# Redesigning a minibinder against prefoldin subunit 1

The target is prefoldin subunit 1 from Brettanomyces, part of a chaperone that passes unfolded proteins to a chaperonin. The binder is a 94-residue minibinder. Nothing here was measured in a laboratory: the structures and the effects of every edit are computed predictions.

Target sequence: MNNQLQSQKSDLQNANVVLSDLTIRNQLIDVSLKELQNSTNEVVWESCGKAFMKVGSKQYTTKLESEKKDNSNLINDVNKKKNYLETSINNTVDNMNKVLDRIEQAHQASA

Starting design: SSEIVTIEGANIRVILVVGEEATPPVLIPDGDSPTIIFPVRKEDYESKSIEEILEELKADFEESLAAATDPEEREVLQLAIDNLEQLLEELRNQ

Structure prediction before any mutation:
């Protein structure tokens, strides 16, 4: 039970890290999409290692929109896992408290 | 969450996106007035001046220019480098 609680809390912490990373990436995508909407240029230059690669502005916009959609779906899935983990942790703690209460009551009854 | 810092010069705009990771910049060459979206780490943003950050960006573009053989790539990098130097001069004179 203690090992289960530790594993559950570790999984919850990992879920929070993933949510933070995905949220920050979508905020960067939003900035990029706003600037592409304000620009009349037909191309952008994306860094790839030391080189810069020419990419069509519409093609790049579509790529970013697709990534944002995928990230949003992952955020939803991770939030579901987080909710299950929070419930599981609460149940584990409640069960531990019930066991401790039964031990305390048994101790007091024999006294 | 990300912090957005816009540095506007006469012929260039640099948008710093302050967050968890530094990622490679994106260059939008809008005629003679490029926009550069530059994701930087929060730790770097908090420990460096804006001038230092822009000097490093310029140095990264200079390295890319030295390795580039495509004439169109070289032209856009040279424009970005020249306009970053102008922005740095503008900041030094404020």
């Amino acid at each position: 039970m203690n090992n289960q609680l530790q594993s559950q809390k570790s999984d919850l912490q990992n879920a929070n890290v993933v949510l933070s990373d995905l949220t920050i990436r979508n905020q960067l995508i939003d900035v990029s999409l706003k600037e592409l909407q304000n620009s009349t240029n037909e191309v952008v230059w994306e860094s790839c290692g030391k080189a810069f690669m020419k990419v069509g502005s519409k093609q790049y916009t579509t790529k970013l929109e697709s990534e944002k959609k995928d990230n949003s779906n992952l955020i939803n899935d991770v939030n579901k896992k987080k909710n299950y983990l929070e419930t599981s942790i609460n149940n584990t703690v409640d069960n531990m408290n019930k066991v401790l209460d039964r031990i305390e009551q048994a101790h007091q009854a024999s006294a | 969450s990300s912090e957005i810092v816009t540095i506007e010069g006469a012929n260039i705009r640099v948008i710093l996106v302050v967050g968890e990771e530094a990622t490679p910049p994106v260059l939008i060459p809008d005629g003679d007035s490029p926009t550069i979206i530059f994701p930087v780490r929060k730790e770097d943003y908090e420990s460096k001046s804006i001038e230092e950050i822009l000097e490093e960006l310029k140095a990264d573009f200079e390295e890319s220019l030295a390795a580039a053989t495509d004439p169109e790539e070289r032209e856009v990098l040279q424009l970005a480098i020249d306009n970053l130097e102008q922005l740095l001069e503008e900041l030094r004179n404020q």

## The starting design and how it sits

In the modelled complex, the binder lay across two kinds of surface. Its strands faced a target helix, with binder Ile4 and Ile15 against target Val31, Val17 against Leu28, and Arg13 in a salt bridge with Glu35. Binder Leu27 paired backbone to backbone with target Trp45, in a strand.

The binder's helices covered the rest of that strand region. Phe61, Ser64 and Leu77 rested against target Phe52, Val76 sat against Trp45, and Glu63 and Glu72 formed salt bridges with Lys50 and Lys54. The site therefore offered greasy patches bordered by charge. This design was the first incumbent.

## E63A

The E63A mutant, edited on helix 2, ranked level with the incumbent, which stayed in place. Glu63 had packed against target Lys50 and formed a salt bridge with it; Ala63 made no lasting contact. The salt bridge probably contributed little on balance, perhaps because a charged pair on a surface must give up water to form.

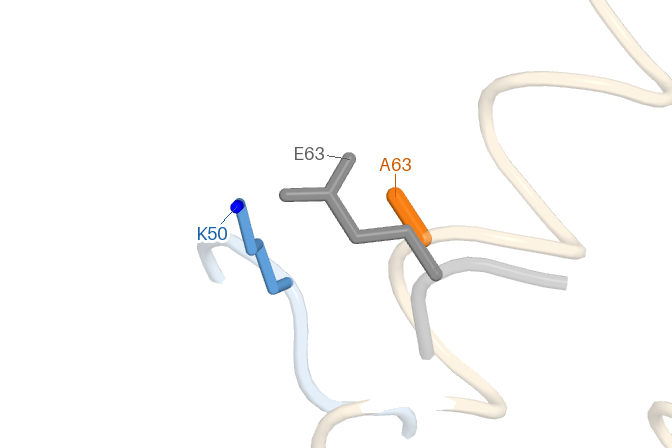
Close-up of E63A, with the old side chain in gray, the new one in orange and target Lys50 in blue. Each close-up shows one of several predicted models, with close polar atoms joined by dashes; only those that persist from model to model count as bonds in the text.

## V76N/L77A

V76N/L77A changed two neighbors on helix 3, and the double mutant came out behind in the prediction. The incumbent was kept. Asn76 still lay against target Trp45, as Val76 had, but Ala77 lost Leu77's contact with Phe52. Glu63 also lost its contacts with Lys50, though E63A suggests that this alone mattered little. A likely reason is the loss of nonpolar surface beside aromatic residues, but the two edits came together and their shares can't be separated.

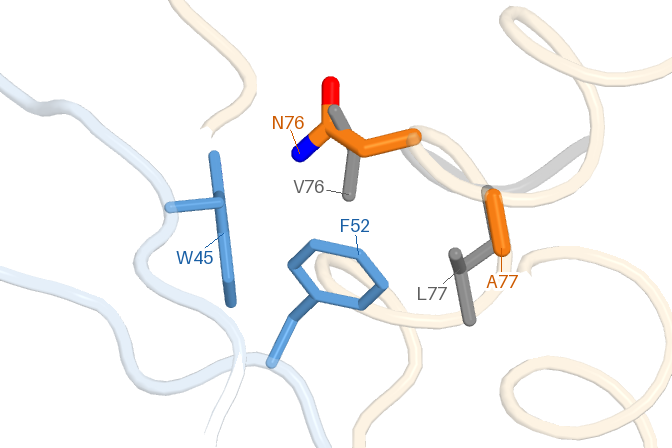
Close-up of V76N/L77A with target Trp45 and Phe52.

## E21D/L27V

With E21D in a loop and L27V on strand 3, the mutant was predicted to bind about as well as the incumbent, so nothing was carried forward. Residue 21 had no lasting target contact before or after. Val27 kept the backbone pairing with target Trp45, while its side chain packed against Phe52 instead of Trp45. One nonpolar side chain replaced another, which may be why the ranking held. Nearby, binder Glu20 now sat close to target Asp21, a pairing of like charges.

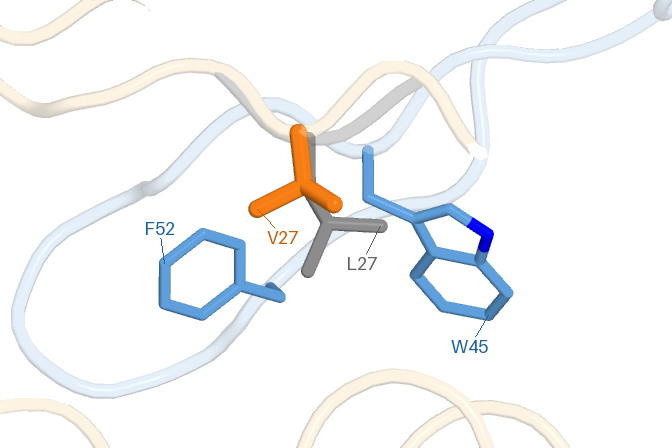
Close-up of L27V with target Trp45 and Phe52.

## E20N/F38M

E20N, in a loop, and F38M, on strand 4, together gave a mutant that ranked better than the incumbent and replaced it. Glu20 had rested against target Ile24. Asn20 kept that contact and added hydrogen bonds to Ser20 and Asp21 on the same helix. Removing a negative charge near Asp21 is a plausible reason for the gain. Residue 38 touched nothing on the target in either form, but F38M could still have acted within the binder, so the credit remains shared.

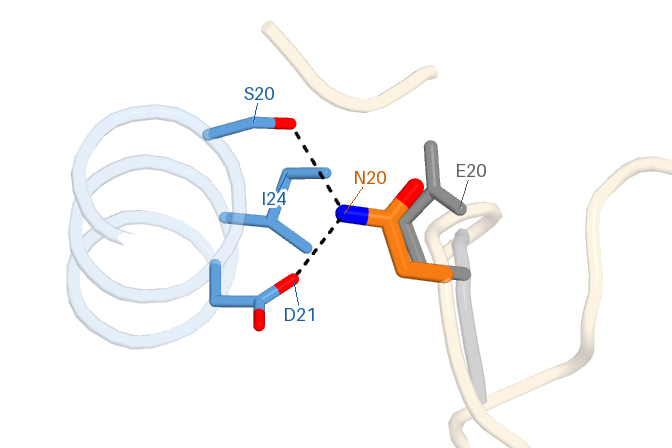
Close-up of E20N with target Ser20, Asp21 and Ile24.

## T35K

Made on the new incumbent, the T35K mutant was rated no more and no less likely to bind, by the model, and wasn't adopted. Thr35, on strand 4, had packed against target Glu35. Lys35 kept that contact and added a salt bridge with Glu35 and a hydrogen bond to its backbone. Opposite charges suit each other here, yet the prediction didn't reward them; the cost of stripping water from both may have offset the gain.

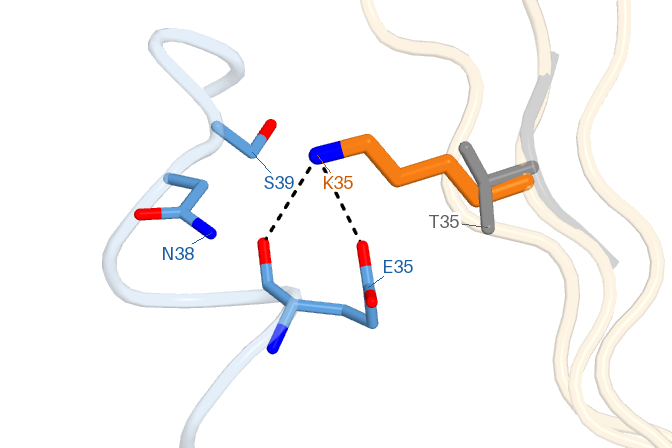
Close-up of T35K with target Glu35, Asn38 and Ser39.

## P39M

P39M, also on strand 4, came out ahead in the prediction and became the incumbent, joining E20N and F38M. Pro39 had packed against target Leu28 alone; Met39 reached both Leu28 and Ile24 on the target helix. A longer, flexible nonpolar side chain probably covers this greasy patch better than a compact ring. Binder Glu21 also gained a salt bridge with target Arg25, which may have helped.

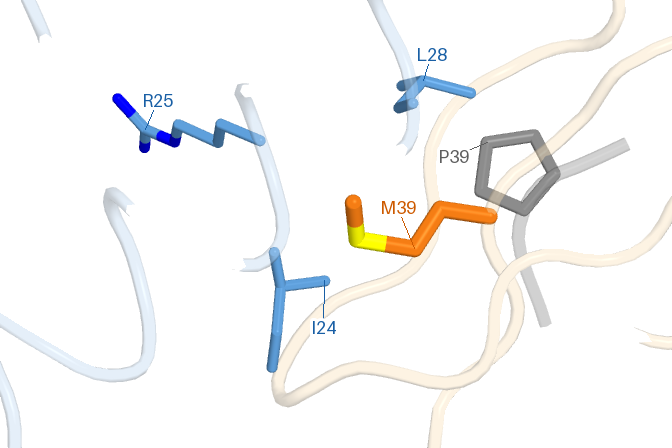
Close-up of P39M with target Ile24, Arg25 and Leu28.

## V26R

For V26R, on strand 3, the modelled interaction got weaker, and the incumbent stood. Val26 had rested against target Tyr60. Arg26 kept that contact, added one with Leu28, and formed hydrogen bonds to Ser32 and Tyr60. More contacts did not mean a better ranking. The likely penalty is placing a charged side chain where a small nonpolar one had fitted, with no acidic partner to balance it.

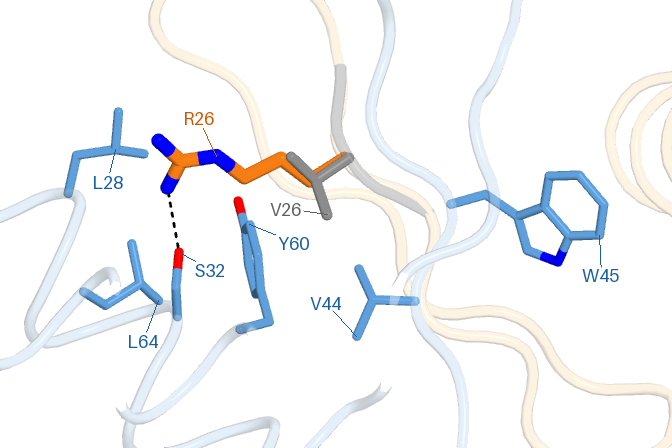
Close-up of V26R with target Leu28, Ser32, Val44, Trp45, Tyr60 and Leu64.

## A22G/A67E

A22G, in a loop, was paired with A67E, on helix 2, and this mutant tied with the incumbent, which was retained. Neither alanine had held a lasting contact with the target, and Gly22 made none either. Glu67 formed a new salt bridge with target Lys50. Since binder Glu63 already paired with that lysine, a second negative charge may have had little left to add.

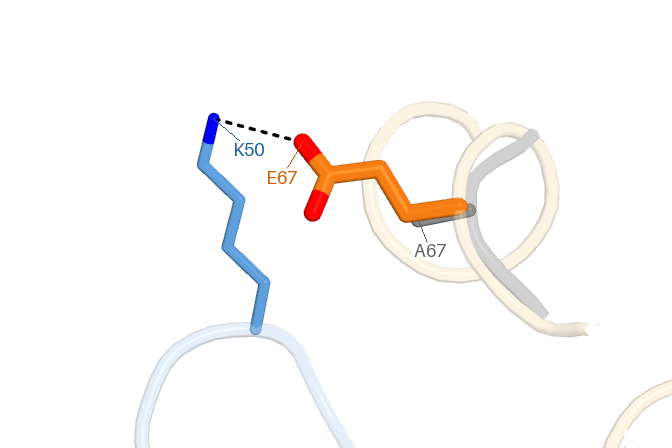
Close-up of A67E with target Lys50.

## E3D/I37V

E3D, in a loop near the start of the chain, and I37V, on strand 4, left the predicted ranking essentially unchanged, and neither was kept. Residue 3 had no lasting target contact in either form. Ile37 had packed against target Val31, Ser32 and Glu35; the smaller Val37 touched these and Leu28 only loosely. Binder Pro29 meanwhile gained a backbone hydrogen bond to Ser39 and a contact with Asn41. Those gains may have made up for the looser fit, though the contacts can't settle it.

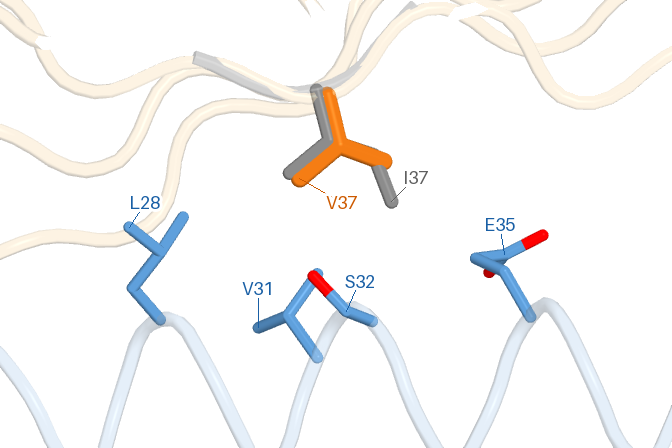
Close-up of I37V with target Leu28, Val31, Ser32 and Glu35.

## P29Q

The P29Q mutant, altered in the loop after strand 3, was neither ahead nor behind in the prediction, and the incumbent held. Pro29 had packed against target Val43 and Trp45, with a backbone hydrogen bond to Asn41. Gln29 lost all of these and instead formed a hydrogen bond to Trp45. A polar contact seems to have stood in for nonpolar packing.

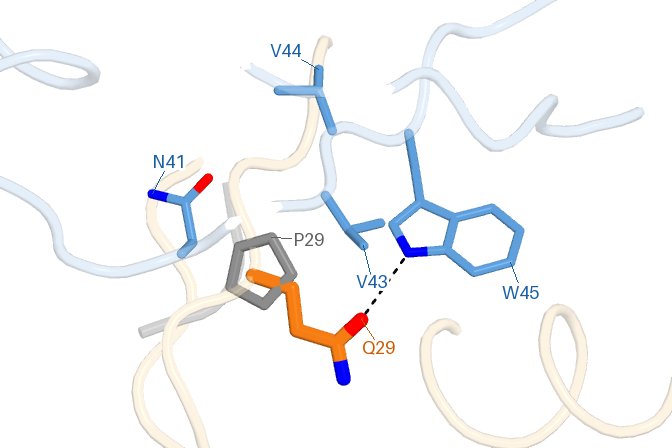
Close-up of P29Q with target Asn41, Val43, Val44 and Trp45.

## A22G

Tested alone, A22G ranked on a par with the incumbent and was not carried forward. Neither Ala22 nor Gly22 made a lasting contact with the target, which fits the lack of effect. The result also makes it less likely that A22G had been hiding a sizeable benefit from A67E in the earlier pair.

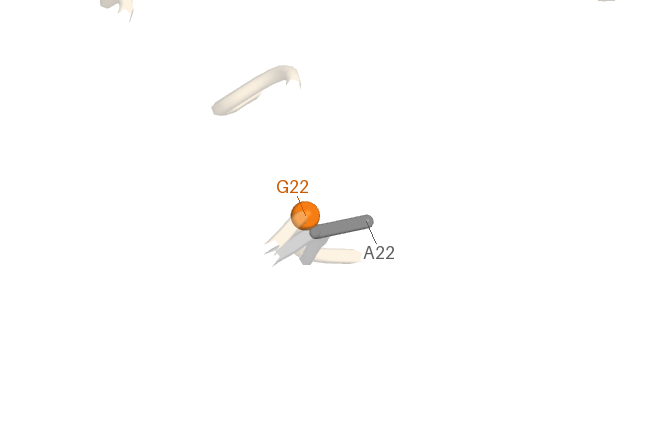
Close-up of A22G, where no target residue is close enough to be drawn.

## I4V

I4V, on strand 1, made no real difference to predicted binding, so Ile4 remained in the incumbent. Ile4 had packed against target Val31; Val4 did the same and also touched Gln27. Both side chains are nonpolar and similar in shape, so the exchange probably preserved what this spot needs.

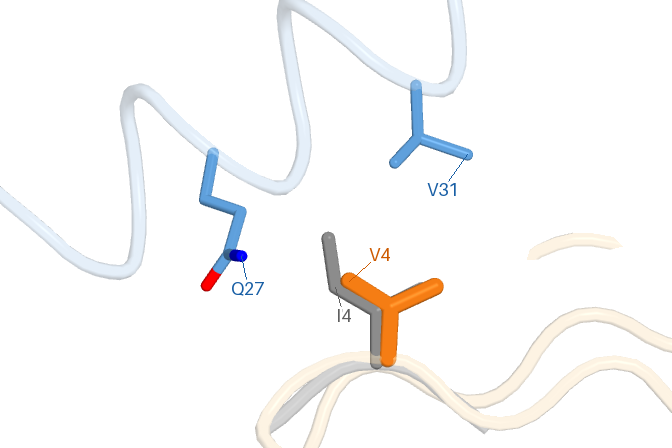
Close-up of I4V with target Gln27 and Val31.

## E73D

Shortening an acid on helix 3, the E73D mutant ranked alongside the incumbent without displacing it. Glu73 had lain against target Trp45 and Phe52, with a hydrogen bond to the backbone of Phe52. Asp73 had only a hydrogen bond to Trp45. Around it, contacts shifted: binder Pro25 moved from Phe52 to Ser47, where it gained a backbone pairing, while Leu27 and Ser64 lost packing. These gains and losses may roughly cancel.

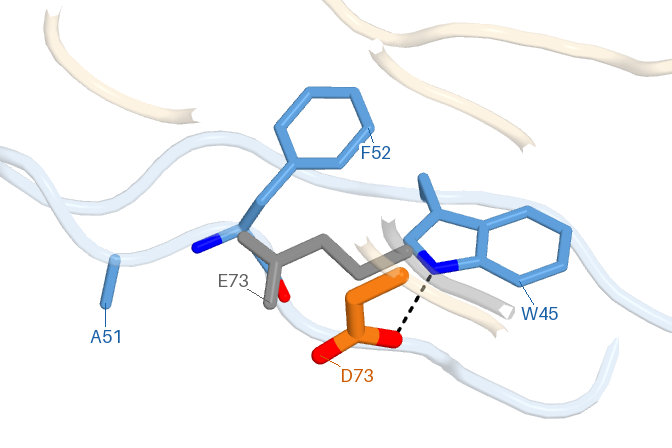
Close-up of E73D with target Trp45, Ala51 and Phe52.

## V18F/E72M

V18F, on strand 2, and E72M, on helix 3, produced a mutant with the same predicted standing as the incumbent, which was kept. Residue 18 brushed target Ile24 in both forms. Glu72 had packed against Trp45 and Lys54 and formed a salt bridge with Lys54; Met72 kept only the Trp45 contact. Nonpolar contact with the tryptophan may have been enough to cover the lost charge pair, although V18F could have masked a small effect.

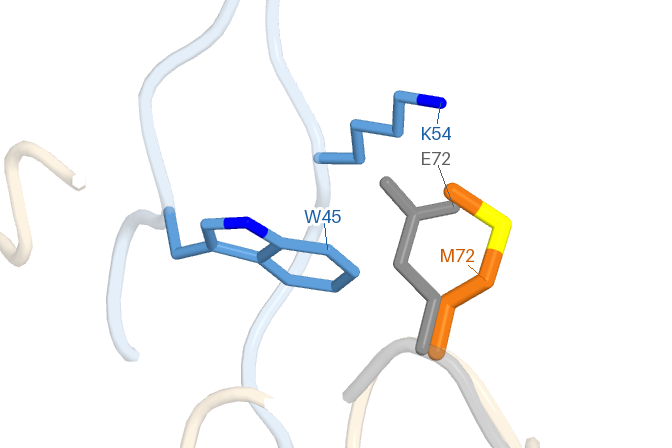
Close-up of E72M with target Trp45 and Lys54.

## P29A/I37P

P29A and I37P, in a loop and on strand 4, yielded a mutant that the model judged as likely to bind as the incumbent, and no change was made. Ala29 had only loose contact with target Asn41, Val43 and Trp45, and lost the backbone hydrogen bond to Asn41. Pro37 touched Leu28, Val31 and Ser32 lightly and no longer reached Glu35. Binder Met39 gained contact with Arg25, but Pro25 lost Phe52. The contacts suggest a weaker interface and don't explain why the ranking held.

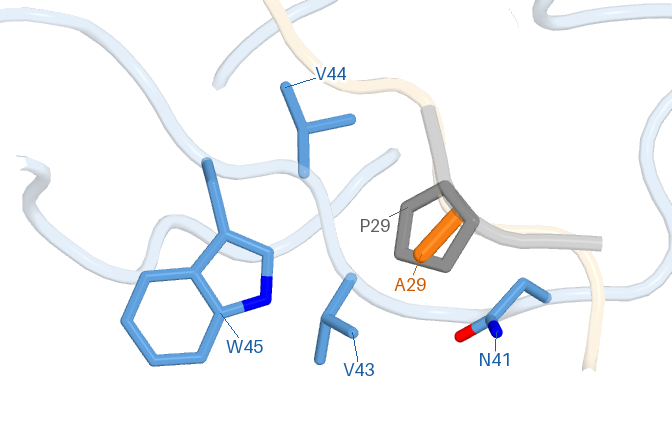
Close-up of P29A with target Asn41, Val43, Val44 and Trp45.

## S64Q

S64Q, on helix 2, had no appreciable effect on the modelled interaction, and Ser64 stayed. Ser64 had packed against target Phe52 and formed a hydrogen bond to the backbone of Lys50. Gln64 formed one to Ser47 instead and packed against Lys50. One polar side chain replaced another and still found a polar partner, a likely reason for the even result.

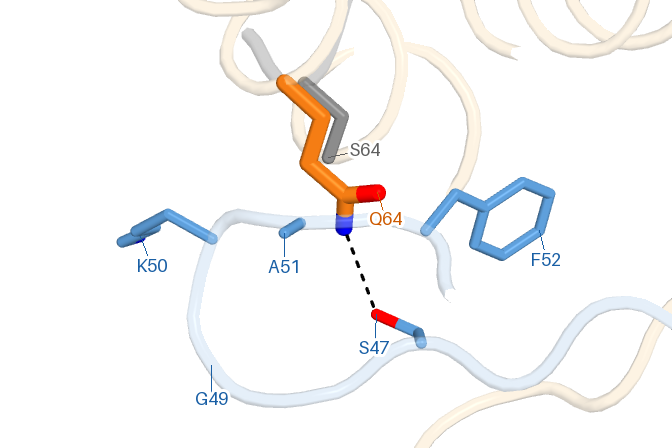
Close-up of S64Q with target Ser47, Gly49, Lys50, Ala51 and Phe52.

## M39W

M39W, on strand 4, ranked far worse than the incumbent, which was left unchanged. Trp39 still packed against target Ile24 and Leu28, as Met39 had, and added Arg25. Elsewhere, binder Pro24 lost its contact with Ser47. The listed contacts alone don't account for so large a drop. The bulk and rigidity of tryptophan may have strained the fit in a place that suited a slimmer, flexible side chain.

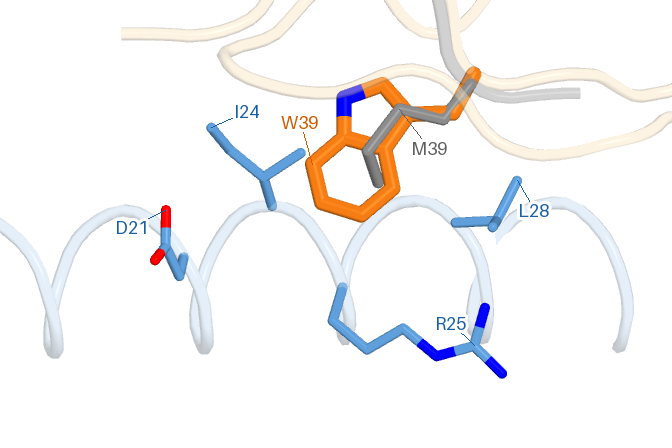
Close-up of M39W with target Asp21, Ile24, Arg25 and Leu28.

## E3R/S64N

E3R, in the loop near the start, and S64N, on helix 2, made a mutant that ranked about even with the incumbent, so neither edit was taken up. Residue 3 again had no lasting target contact, even with its charge reversed. Asn64 kept the packing against target Phe52 but lost the hydrogen bond to the backbone of Lys50. That bond was perhaps worth little here, as the S64Q result also hints.

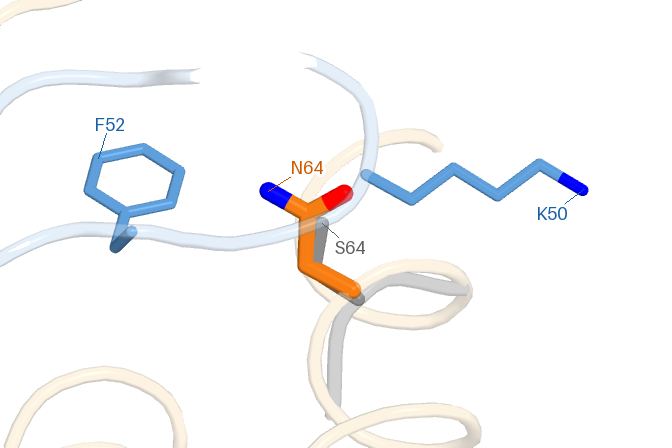
Close-up of S64N with target Lys50 and Phe52.

## The final design

The best design overall was the incumbent carrying E20N, F38M and P39M. It ranked far better than the start, by the model.

Final design: SSEIVTIEGANIRVILVVGNEATPPVLIPDGDSPTIIMMVRKEDYESKSIEEILEELKADFEESLAAATDPEEREVLQLAIDNLEQLLEELRNQ

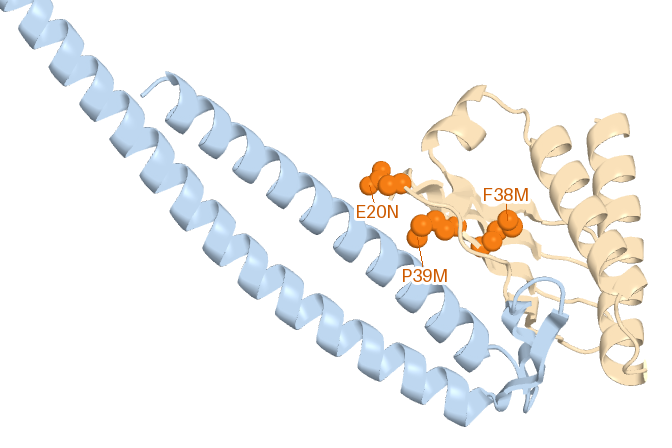
The whole final complex, with the target in pale blue, the binder in pale orange and the side chains that differ from the start as orange spheres.

## What this target wants from a binder

The predictions favor a nonpolar side chain of moderate size and some flexibility at position 39, facing target Ile24 and Leu28. Methionine ranked better there than proline, and far better than tryptophan. Reaching more of the target did not help when the side chain was too bulky or brought an unbalanced charge.

At position 20, beside target Asp21, they favor a neutral polar residue such as asparagine over glutamate, with the reservation that F38M came with it. Position 26, near Tyr60, is best kept small and nonpolar; arginine cost predicted affinity despite its new hydrogen bonds. Positions 76 and 77 should probably stay nonpolar against Trp45 and Phe52, although which of them matters more is unresolved.

Other positions looked forgiving. Isoleucine and valine served equally at position 4, and position 64 accepted several polar residues. Positions 27, 29, 37, 72 and 73 also tolerated the edits tried, some only tested in pairs. Salt bridges with Lys50 or Glu35 brought no predicted gain, so adding charge at the rim is a poor first choice. Ile15, Val17, Arg13 and Phe61 contact the target but were never varied, so their importance remains open.